# Exploring a nanobody's interface with a bacterial cytoplasmic protein

The target is a bacterial cytoplasmic protein, or one domain of it: MDLPYATLDAAHRHSANHRAELERSDVCGCFFCKKTFEVREVEEWVEDESGTALCPYCGVDSVIGSASGFPVDDAGFIHAMHTRWFS

The binder starts as this 116-residue nanobody: QLQLVESGGGLVQAGGSLRLSCTASGSTSAHGWFRQGPGKEREFVAVIRWSTESTYYVDSVKGRFTISRDNAKNTLYLQMNSLKSEDTAVYYCAAESLSEYRQFYWGKGTRVTVSS

Predicted complex (target, then binder):
């Protein structure tokens, strides 16, 4: 699935300083290792202004929550995010 | 700009061991390994975070591969034991820069070939 860079850039803004948004999310997705999980599985946070989650499976600050409005558990979306930011 | 230099790749028989090294030119927040086998997408292998020393592995290498670091040298190691033919790949060092906000860098790769 090809998504516009503007969409992928908007989604990326929801991967940092986002603790409150993650705590409202039904599901979280990591666009580095492509795992999905619930916010309660997050054990480590970057101590920045608002809190940035570290993926519980790969430890990278690449987590987006479903409360962002992005389809974080869709394989196509996660692949596009991975390619945009890690390739 | 963070520079990553890998070494330690080579040819090894199945069941053998190799140790990969990766030296970073600056501080990292996360430092790890990916690999790309013939005709495959690059896949996550292992990561360590410097601040907590938490380690993460893909399931297929758990119990066989060990990631570790030398803080004084900004050097990451991957000890690969009980190697299998399916471990044949170019192994890429990857790191998130500590000094450049959320910037991620790749090394040029080191080839590992596991023969039967």
């Amino acid at each position: 699935m090809d998504l516009p860079y503007a969409t992928l850039d908007a989604a990326h803004r929801h991967s940092a300083n986002h603790r409150a948004e993650l705590e409202r999310s039904d599901v979280c997705g990591c666009f580095f290792c492509k795992k999905t999980f619930e916010v309660r599985e997050v054990e480590e946070w970057v101590e920045d202004e608002s809190g940035t989650a570290l993926c519980p499976y790969c430890g990278v600050d690449s987590v987006i929550g479903s409360a962002s409005g992005f389809p974080v558990d869709d394989a196509g979306f996660i692949h596009a995010m991975h390619t945009r930011w890690f390739s | 700009q963070l520079q990553l230099v890998e070494s330690g790749g080579g040819l090894v028989q199945a069941g053998g061991s190799l140790r990969l090294s990766c030296t970073a030119s600056g501080s990292t927040s996360a430092h790890g390994w990916f690999r790309q086998g013939p005709g495959k997408e690059r896949e996550f292998v292992a990561v360590i975070r410097w601040s907590t020393e938490s380690t993460y592995y893909v399931d297929s290498v758990k119990g066989r591969f060990t990631i570790s670091r030398d803080n004084a040298k900004n050097t990451l190691y991957l000890q690969m034991n009980s190697l299998k033919s399916e471990d044949t790949a170019v192994y890429y060092c990857a790191a998130e820069s500590l000094s450049e906000y959320r910037q991620f860098y790749w090394g040029k790769g080191t080839r590992v070939t596991v023969s039967s």

At the site, binder Phe34, Phe44 and Phe104 meet target Phe32, Cys58 and Phe86. Binder Tyr56 lies along the target loop from Pro56 to Gly59, near target Glu44, while binder Arg102 reaches target Ser15, Ala16 and Asp61. Numbering is sequential along each chain and follows no antibody scheme.

Nothing here is measured: all structures and outcomes are computed predictions. Each mutant is built from, and compared with, the best design so far, called the incumbent.

## Asparagine in place of Glu96, glutamine in place of Arg102

Is the Asn96/Gln102 mutant worse at binding than the starting design? Yes, it is predicted to be far worse. Originally, binder Glu96 sits near the like-charged target Asp61, with which Arg102 forms a salt bridge. The mutant removes both binder charges and cannot be placed reliably, so its contacts offer no explanation.

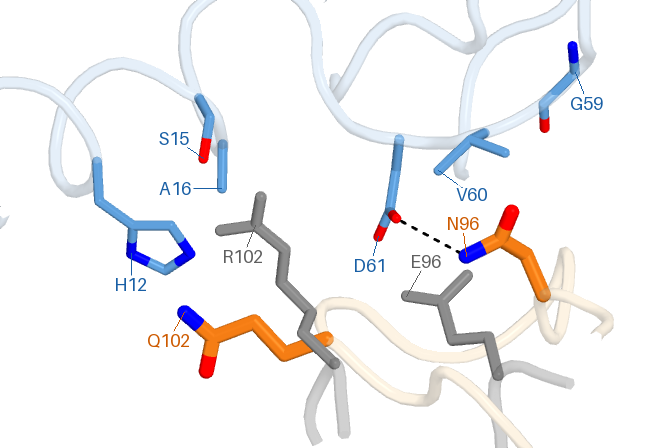
Asn96 and Gln102 near target Ser15 and Asp61, with old side chains gray, new ones orange and target residues blue. Only one of the repeated predictions is pictured each time, with dashes for its possible hydrogen bonds; the discussion ignores those that don't recur across predictions.

## Methionine in place of Arg49, tyrosine in place of Arg102

Should Met49/Tyr102 be considered a gain-of-binding mutant? No, predicted binding falls sharply, and no dependable complex emerges. In the incumbent, Arg49 rests against target Leu54 and hydrogen-bonds to the backbone of target Gly59. Methionine cannot donate that bond, nor can tyrosine form Arg102's salt bridge, so either mutation could be responsible.

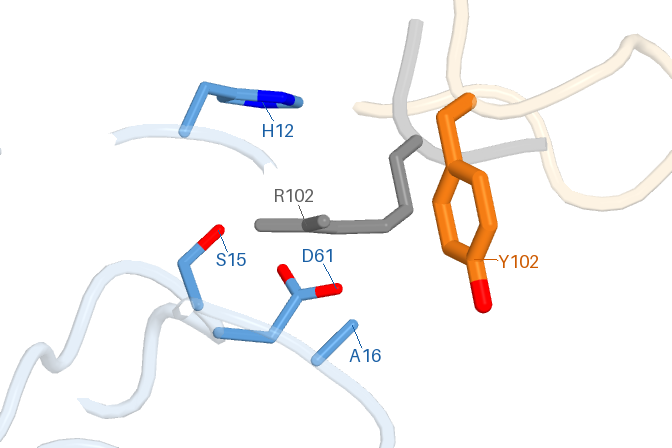
Tyrosine in place of Arg102, overlaid on the earlier pose near target Ser15, Ala16 and Asp61.

## Glutamine in place of Arg102, tryptophan in place of Phe104

Say we engineer Gln102 and Trp104 into the binder: gain, loss, or no real change? A predicted gain, and this mutant becomes the incumbent.

Gln102 gives up the salt bridge but hydrogen-bonds to target Ser15 and the backbone of target Asp61. The larger Trp104 lies against target Val60 and Phe86, where phenylalanine meets Phe32 and Phe86. Binder Tyr101 also picks up contacts with target Ala16, Asp48 and Thr52. This comparison alone cannot divide the credit.

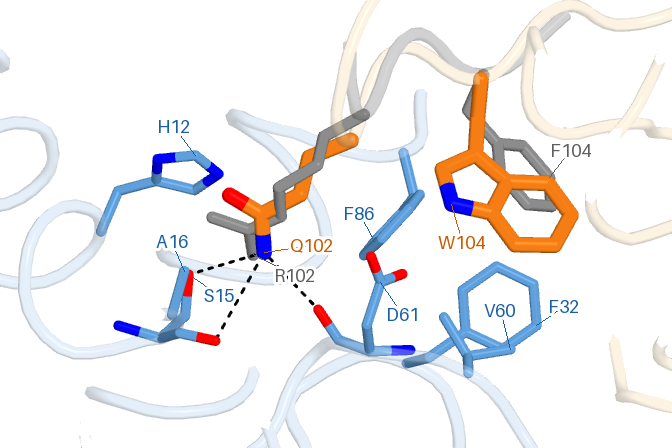
The new Gln102 and Trp104 among target Ser15, Phe32, Val60, Asp61 and Phe86.

## Arginine in place of both Glu96 and Gln102

Does the Arg96/Arg102 pair improve, impair or maintain binding? It likely impairs it severely, with no trustworthy arrangement predicted. A positive charge at position 96 looks attractive beside target Asp61, but two bulky arginines there may crowd or repel each other.

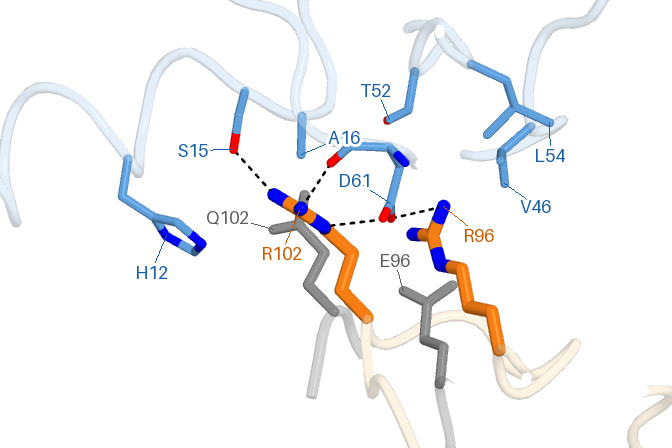
The new Arg96 and Arg102 with target Ser15, Leu54 and Asp61.

## Phenylalanine in place of Tyr56, aspartate in place of Glu96

Does the Phe56/Asp96 mutant bind worse than the incumbent? Yes, far worse in the prediction. Phenylalanine lacks the hydroxyl through which Tyr56 bonds to target Glu44, and aspartate holds the charge near target Asp61 on a shorter arm. The mutant's placement is too uncertain to show which matters.

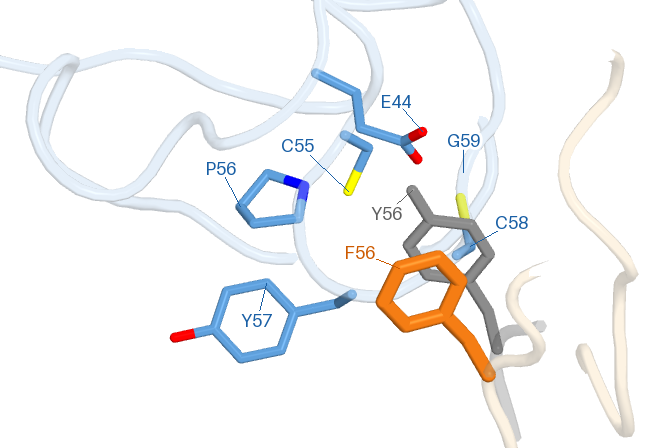
Phenylalanine in place of Tyr56, overlaid on the earlier pose beside target Glu44 and Tyr57.

## Tyrosine in place of Thr52

Does Tyr52 count as a gain-of-binding mutation? No, it loses predicted binding. Binder Thr52 hydrogen-bonds to target Glu44, whereas tyrosine only leans on it and bonds to the backbone of target Trp45. Contacts from binder Arg42 to target Phe86 and binder Tyr56 to target Tyr57 also vanish, suggesting that the ring disturbs the wider fit.

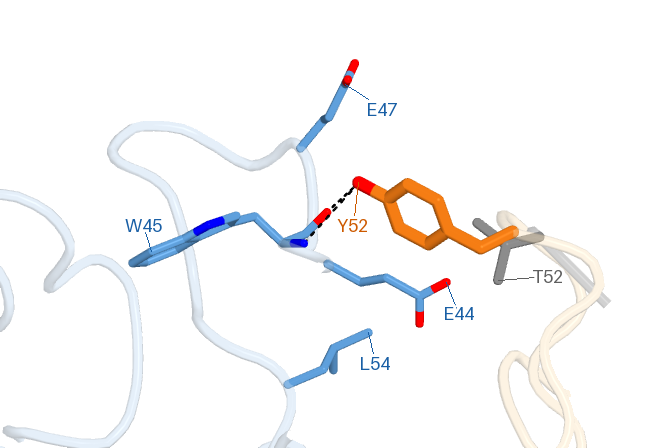
Tyrosine in place of Thr52, beside target Glu44 and Trp45.

## Arginine in place of Gln102

Suppose Arg102 returns by itself: gain, loss, or no real change? No real change is predicted, so the incumbent keeps Gln102. The salt bridge to target Asp61 returns, perhaps offset by binder Tyr101 letting go of target Ala16 and Asp48.

This mutant differs from the start only by Trp104, which points to tryptophan as the source of the earlier gain. It also implicates Arg96 in the double-arginine loss.

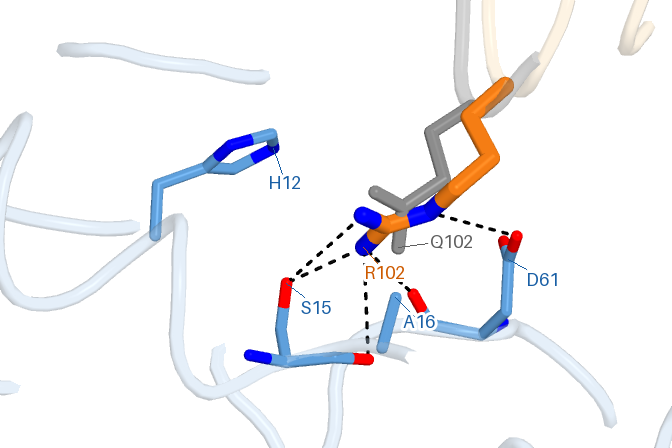
Arginine in place of Gln102, near target Ser15, Ala16 and Asp61.

## Isoleucine in place of Val47, aspartate in place of Glu96

Would Ile47 with Asp96 improve, impair or maintain binding? It is expected to impair it greatly, and yields no credible complex. Binder Val47 only grazes target Cys58. Asp96 now features in two heavy losses, making it a suspect, though neither isolates it.

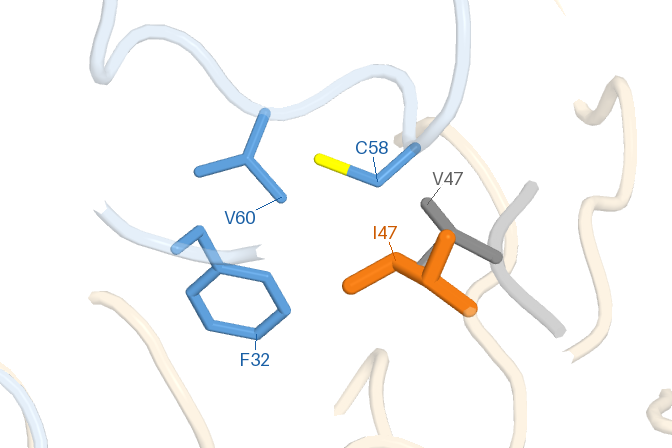
Isoleucine in place of Val47, near target Phe32, Cys58 and Val60.

## Methionine in place of Tyr56

Is the Met56 mutant a weaker binder than the incumbent? Yes, it is modelled as weaker. Methionine still covers target Pro56 through Gly59 but loses the hydrogen bond to target Glu44. That bond, or the rigid ring, apparently outweighs new contacts from binder Phe44 to target Tyr57 and binder Trp104 to target Asp61.

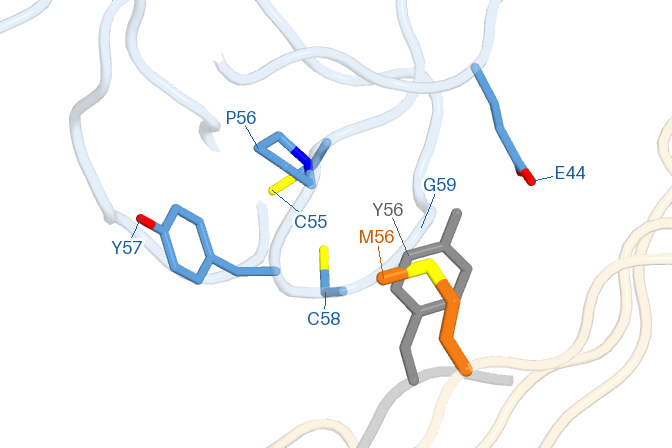
Methionine in place of Tyr56, with target Glu44 and Cys55 through Gly59.

## Glycine in place of Glu53, arginine in place of Gln102

Should Gly53/Arg102 be called a gain-of-binding mutant? Yes, it gains predicted binding, and both mutations carry forward.

Arg102 again forms a salt bridge with target Asp61, but since arginine alone is neutral, Gly53 probably makes the difference. Contacts do not explain this, as neither residue at position 53 steadily touches the target. Glycine may relax the binder's loop, or removing a negative charge may suit this acidic region of the target.

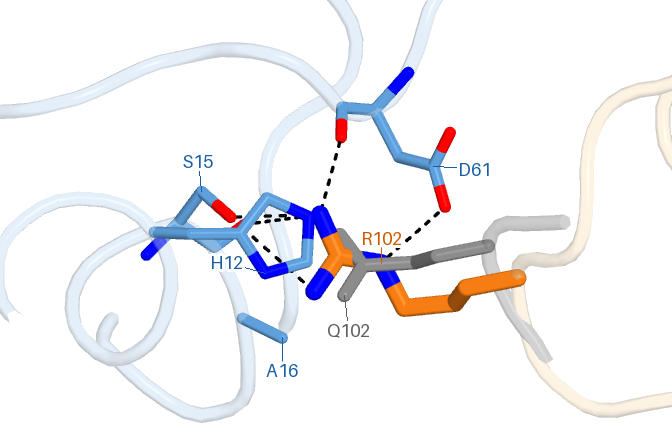
Arginine in place of Gln102, with target His12, Ser15, Ala16 and Asp61.

## Leucine in place of Tyr101, asparagine in place of Arg102

Say we introduce Leu101 and Asn102: does binding rise, fall or hold? It falls steeply in the prediction. Position 101 trades a hydrogen bond to target Asn17 for packing against target Val46. Asn102 bonds to target Ser15 and Asp61 but lacks the salt bridge and the contact with target Ala16. Hydrogen bonds at 102 evidently do not guarantee a good result.

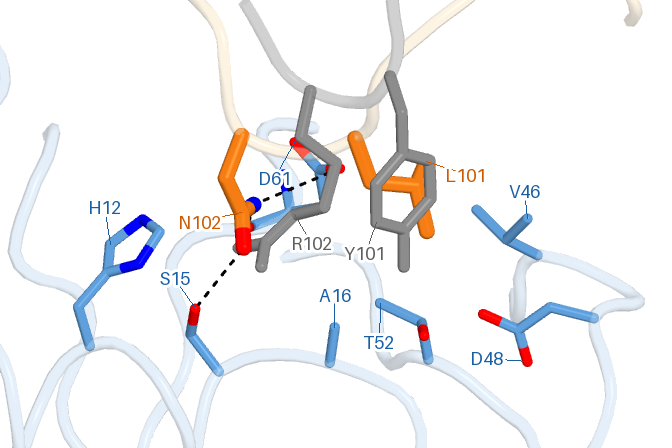
The new Leu101 and Asn102 with target Ser15, Val46 and Asp61.

## Aspartate in place of Tyr56, lysine in place of Arg102

Will Asp56 with Lys102 improve, impair or maintain binding? A severe impairment is predicted, with no reliable placement. Aspartate removes the ring covering the target loop and may repel target Glu44. Lysine keeps arginine's charge but lacks its flat head, which can donate several hydrogen bonds in one plane.

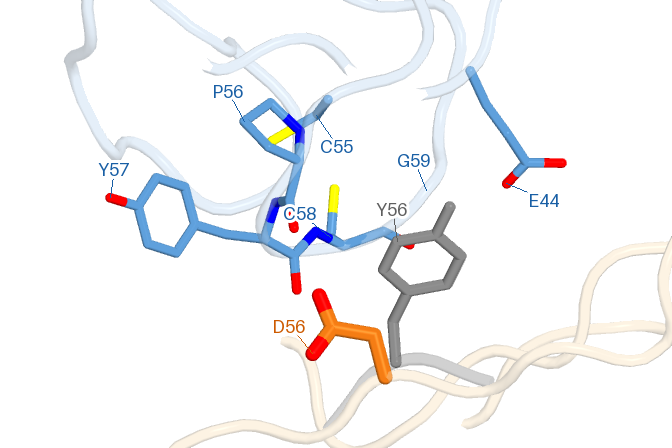
Aspartate in place of Tyr56, overlaid on the earlier pose beside target Glu44 and Pro56.

## Phenylalanine in place of Tyr56, serine in place of Arg102

Is the Phe56/Ser102 mutant worse at binding? Yes, it is computed to be much worse. Phe56 loses touch with target Glu44 and Pro56. The short Ser102 hydrogen-bonds to target Asp61 but no longer reaches target Ser15 or Ala16. Weakening both patches together may explain the size of the drop.

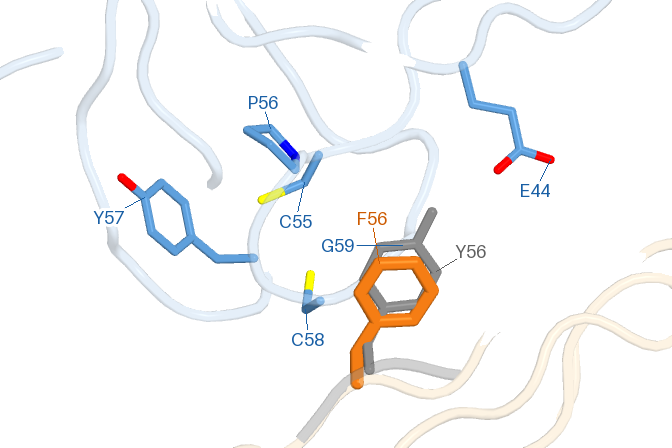
Phenylalanine in place of Tyr56, near target Glu44, Tyr57 and Cys58.

## Arginine in place of Ser54, phenylalanine in place of Tyr56

Does Arg54/Phe56 qualify as a gain-of-binding mutant? No, predicted binding is about level, and the incumbent stays. Binder positions 52, 54 and 56 all lose their hydrogen bonds to target Glu44, while Arg54 forms salt bridges with target Glu43 and Glu44. These may compensate, so Phe56 is tolerable in this company at least.

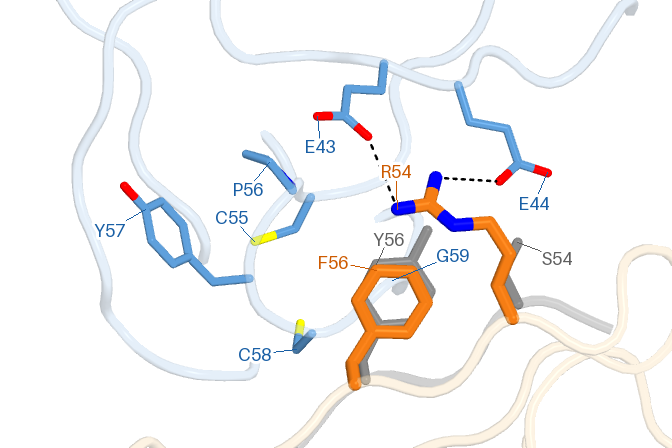
The new Arg54 and Phe56 beside target Glu43, Glu44 and Pro56.

## Histidine in place of Arg102

Say we put His102 into the binder: gain, loss, or no real change? A predicted loss. Histidine hydrogen-bonds to target Ser15 and Asp61 and nestles against target His12, while binder Arg49 takes over the salt bridge. Such plentiful contacts do not readily explain the result, though losing arginine's dependable charge may matter.

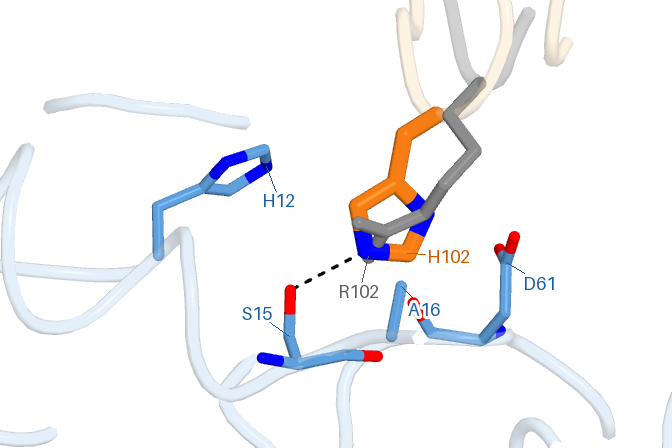
Histidine in place of Arg102, among target His12, Ser15 and Asp61.

## Leucine in place of Tyr56, lysine in place of Arg102

What is your estimate for Leu56 with Lys102: improved, impaired or maintained binding? Greatly impaired, according to the prediction, which settles on no convincing complex. Leucine cannot replace tyrosine's bond to target Glu44, and lysine may not span target Ser15 and Asp61 as arginine does. Their effects cannot be separated.

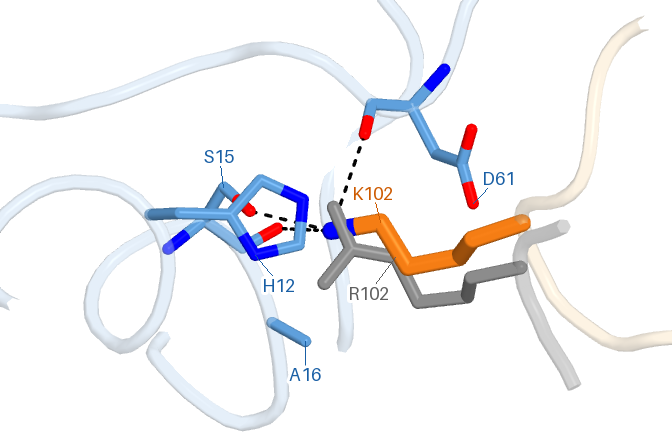
Lysine in place of Arg102, near target Ser15 and Asp61.

## Tyrosine in place of Ser54

Does the Tyr54 mutant bind worse than the incumbent? Yes, by a wide predicted margin. Serine hydrogen-bonds to target Glu44, whereas tyrosine hardly brushes it. Binder Thr52 and Tyr56 lose their bonds to that glutamate too, so one bulky ring seems to disrupt the whole cluster, without the compensating charge that arginine offers.

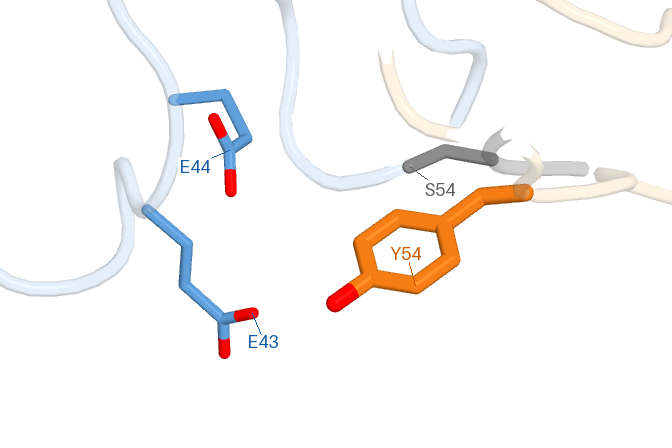
Tyrosine in place of Ser54, beside target Glu43 and Glu44.

## Valine in place of Trp50

Should Val50 be considered a gain-of-binding mutation? Yes, predicted binding improves, and this mutant becomes the incumbent. Neither side chain makes lasting contact with the target, so the cause is unclear. The smaller residue might help neighbouring binder Arg49 and Thr52 settle into position.

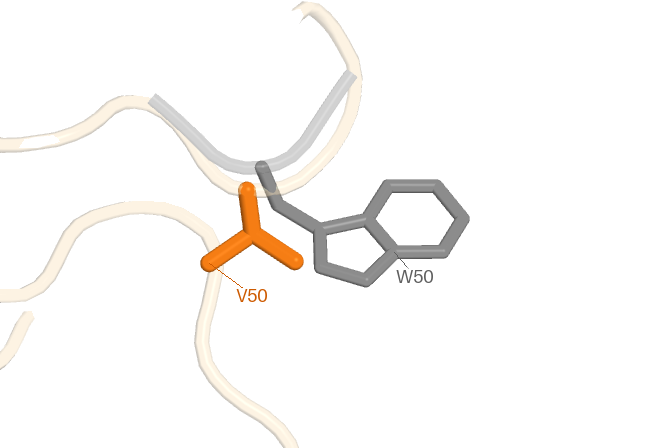
Valine in place of Trp50, with no target residue close enough to draw.

## Serine in place of Arg49, lysine in place of Ser54

Suppose we add Ser49 and Lys54: gain, loss, or no real change? A large predicted loss. Ser49 forfeits arginine's hold on target Leu54 and Gly59. Lys54 pairs with target Glu43 instead of Glu44, which also loses its bond from binder Thr52, and binder Trp106 leaves target Phe32. Either mutation could drive the decline.

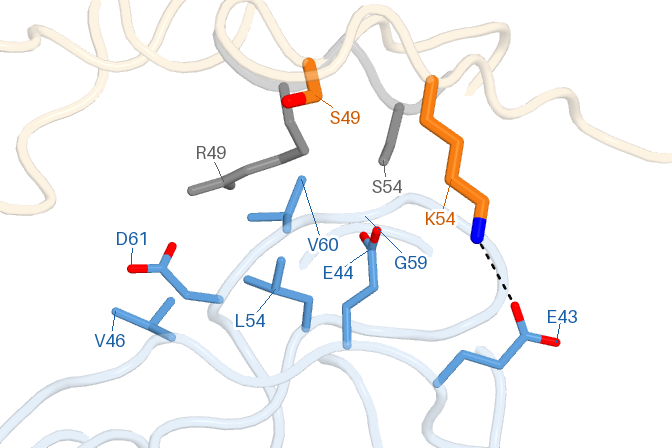
The new Ser49 and Lys54 with target Glu43, Glu44, Leu54 and Gly59.

## The resulting design and the target's preferences

The best design carries Val50, Gly53 and Trp104, retains the original Arg102, and is predicted to bind far better than the start: QLQLVESGGGLVQAGGSLRLSCTASGSTSAHGWFRQGPGKEREFVAVIRVSTGSTYYVDSVKGRFTISRDNAKNTLYLQMNSLKSEDTAVYYCAAESLSEYRQWYWGKGTRVTVSS

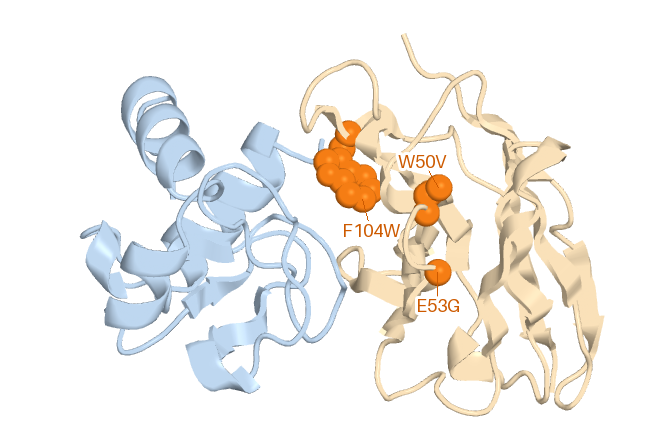
The final complex, with the target pale blue, the binder pale orange and side chains that differ from the start as orange spheres.

The predictions favor an aromatic face, made of binder Phe34, Phe44, Trp104 and Trp106, around target Phe32 and its neighbours, with tryptophan preferred to phenylalanine at 104. They also favor small hydroxyl side chains at binder 52 and 54 and tyrosine at 56, all bonding to target Glu44. Arg54 with Phe56 is a comparable alternative.

At binder 102, a long hydrogen-bond donor suits target Ser15 and Asp61: arginine and glutamine perform alike where directly compared, while histidine falls short. Binder Arg49 holds target Leu54 and Gly59, and binder Glu41 pairs with target Lys34, though neither is tested alone. Valine at 50 and glycine at 53 appear helpful without steady target contact.

The predictions discourage tyrosine at binder 52 or 54 and nonaromatic residues at 56. They also urge caution with binder Glu96: despite its apparent charge conflict with target Asp61, every mutant that replaces it fares far worse, although each carries a second mutation.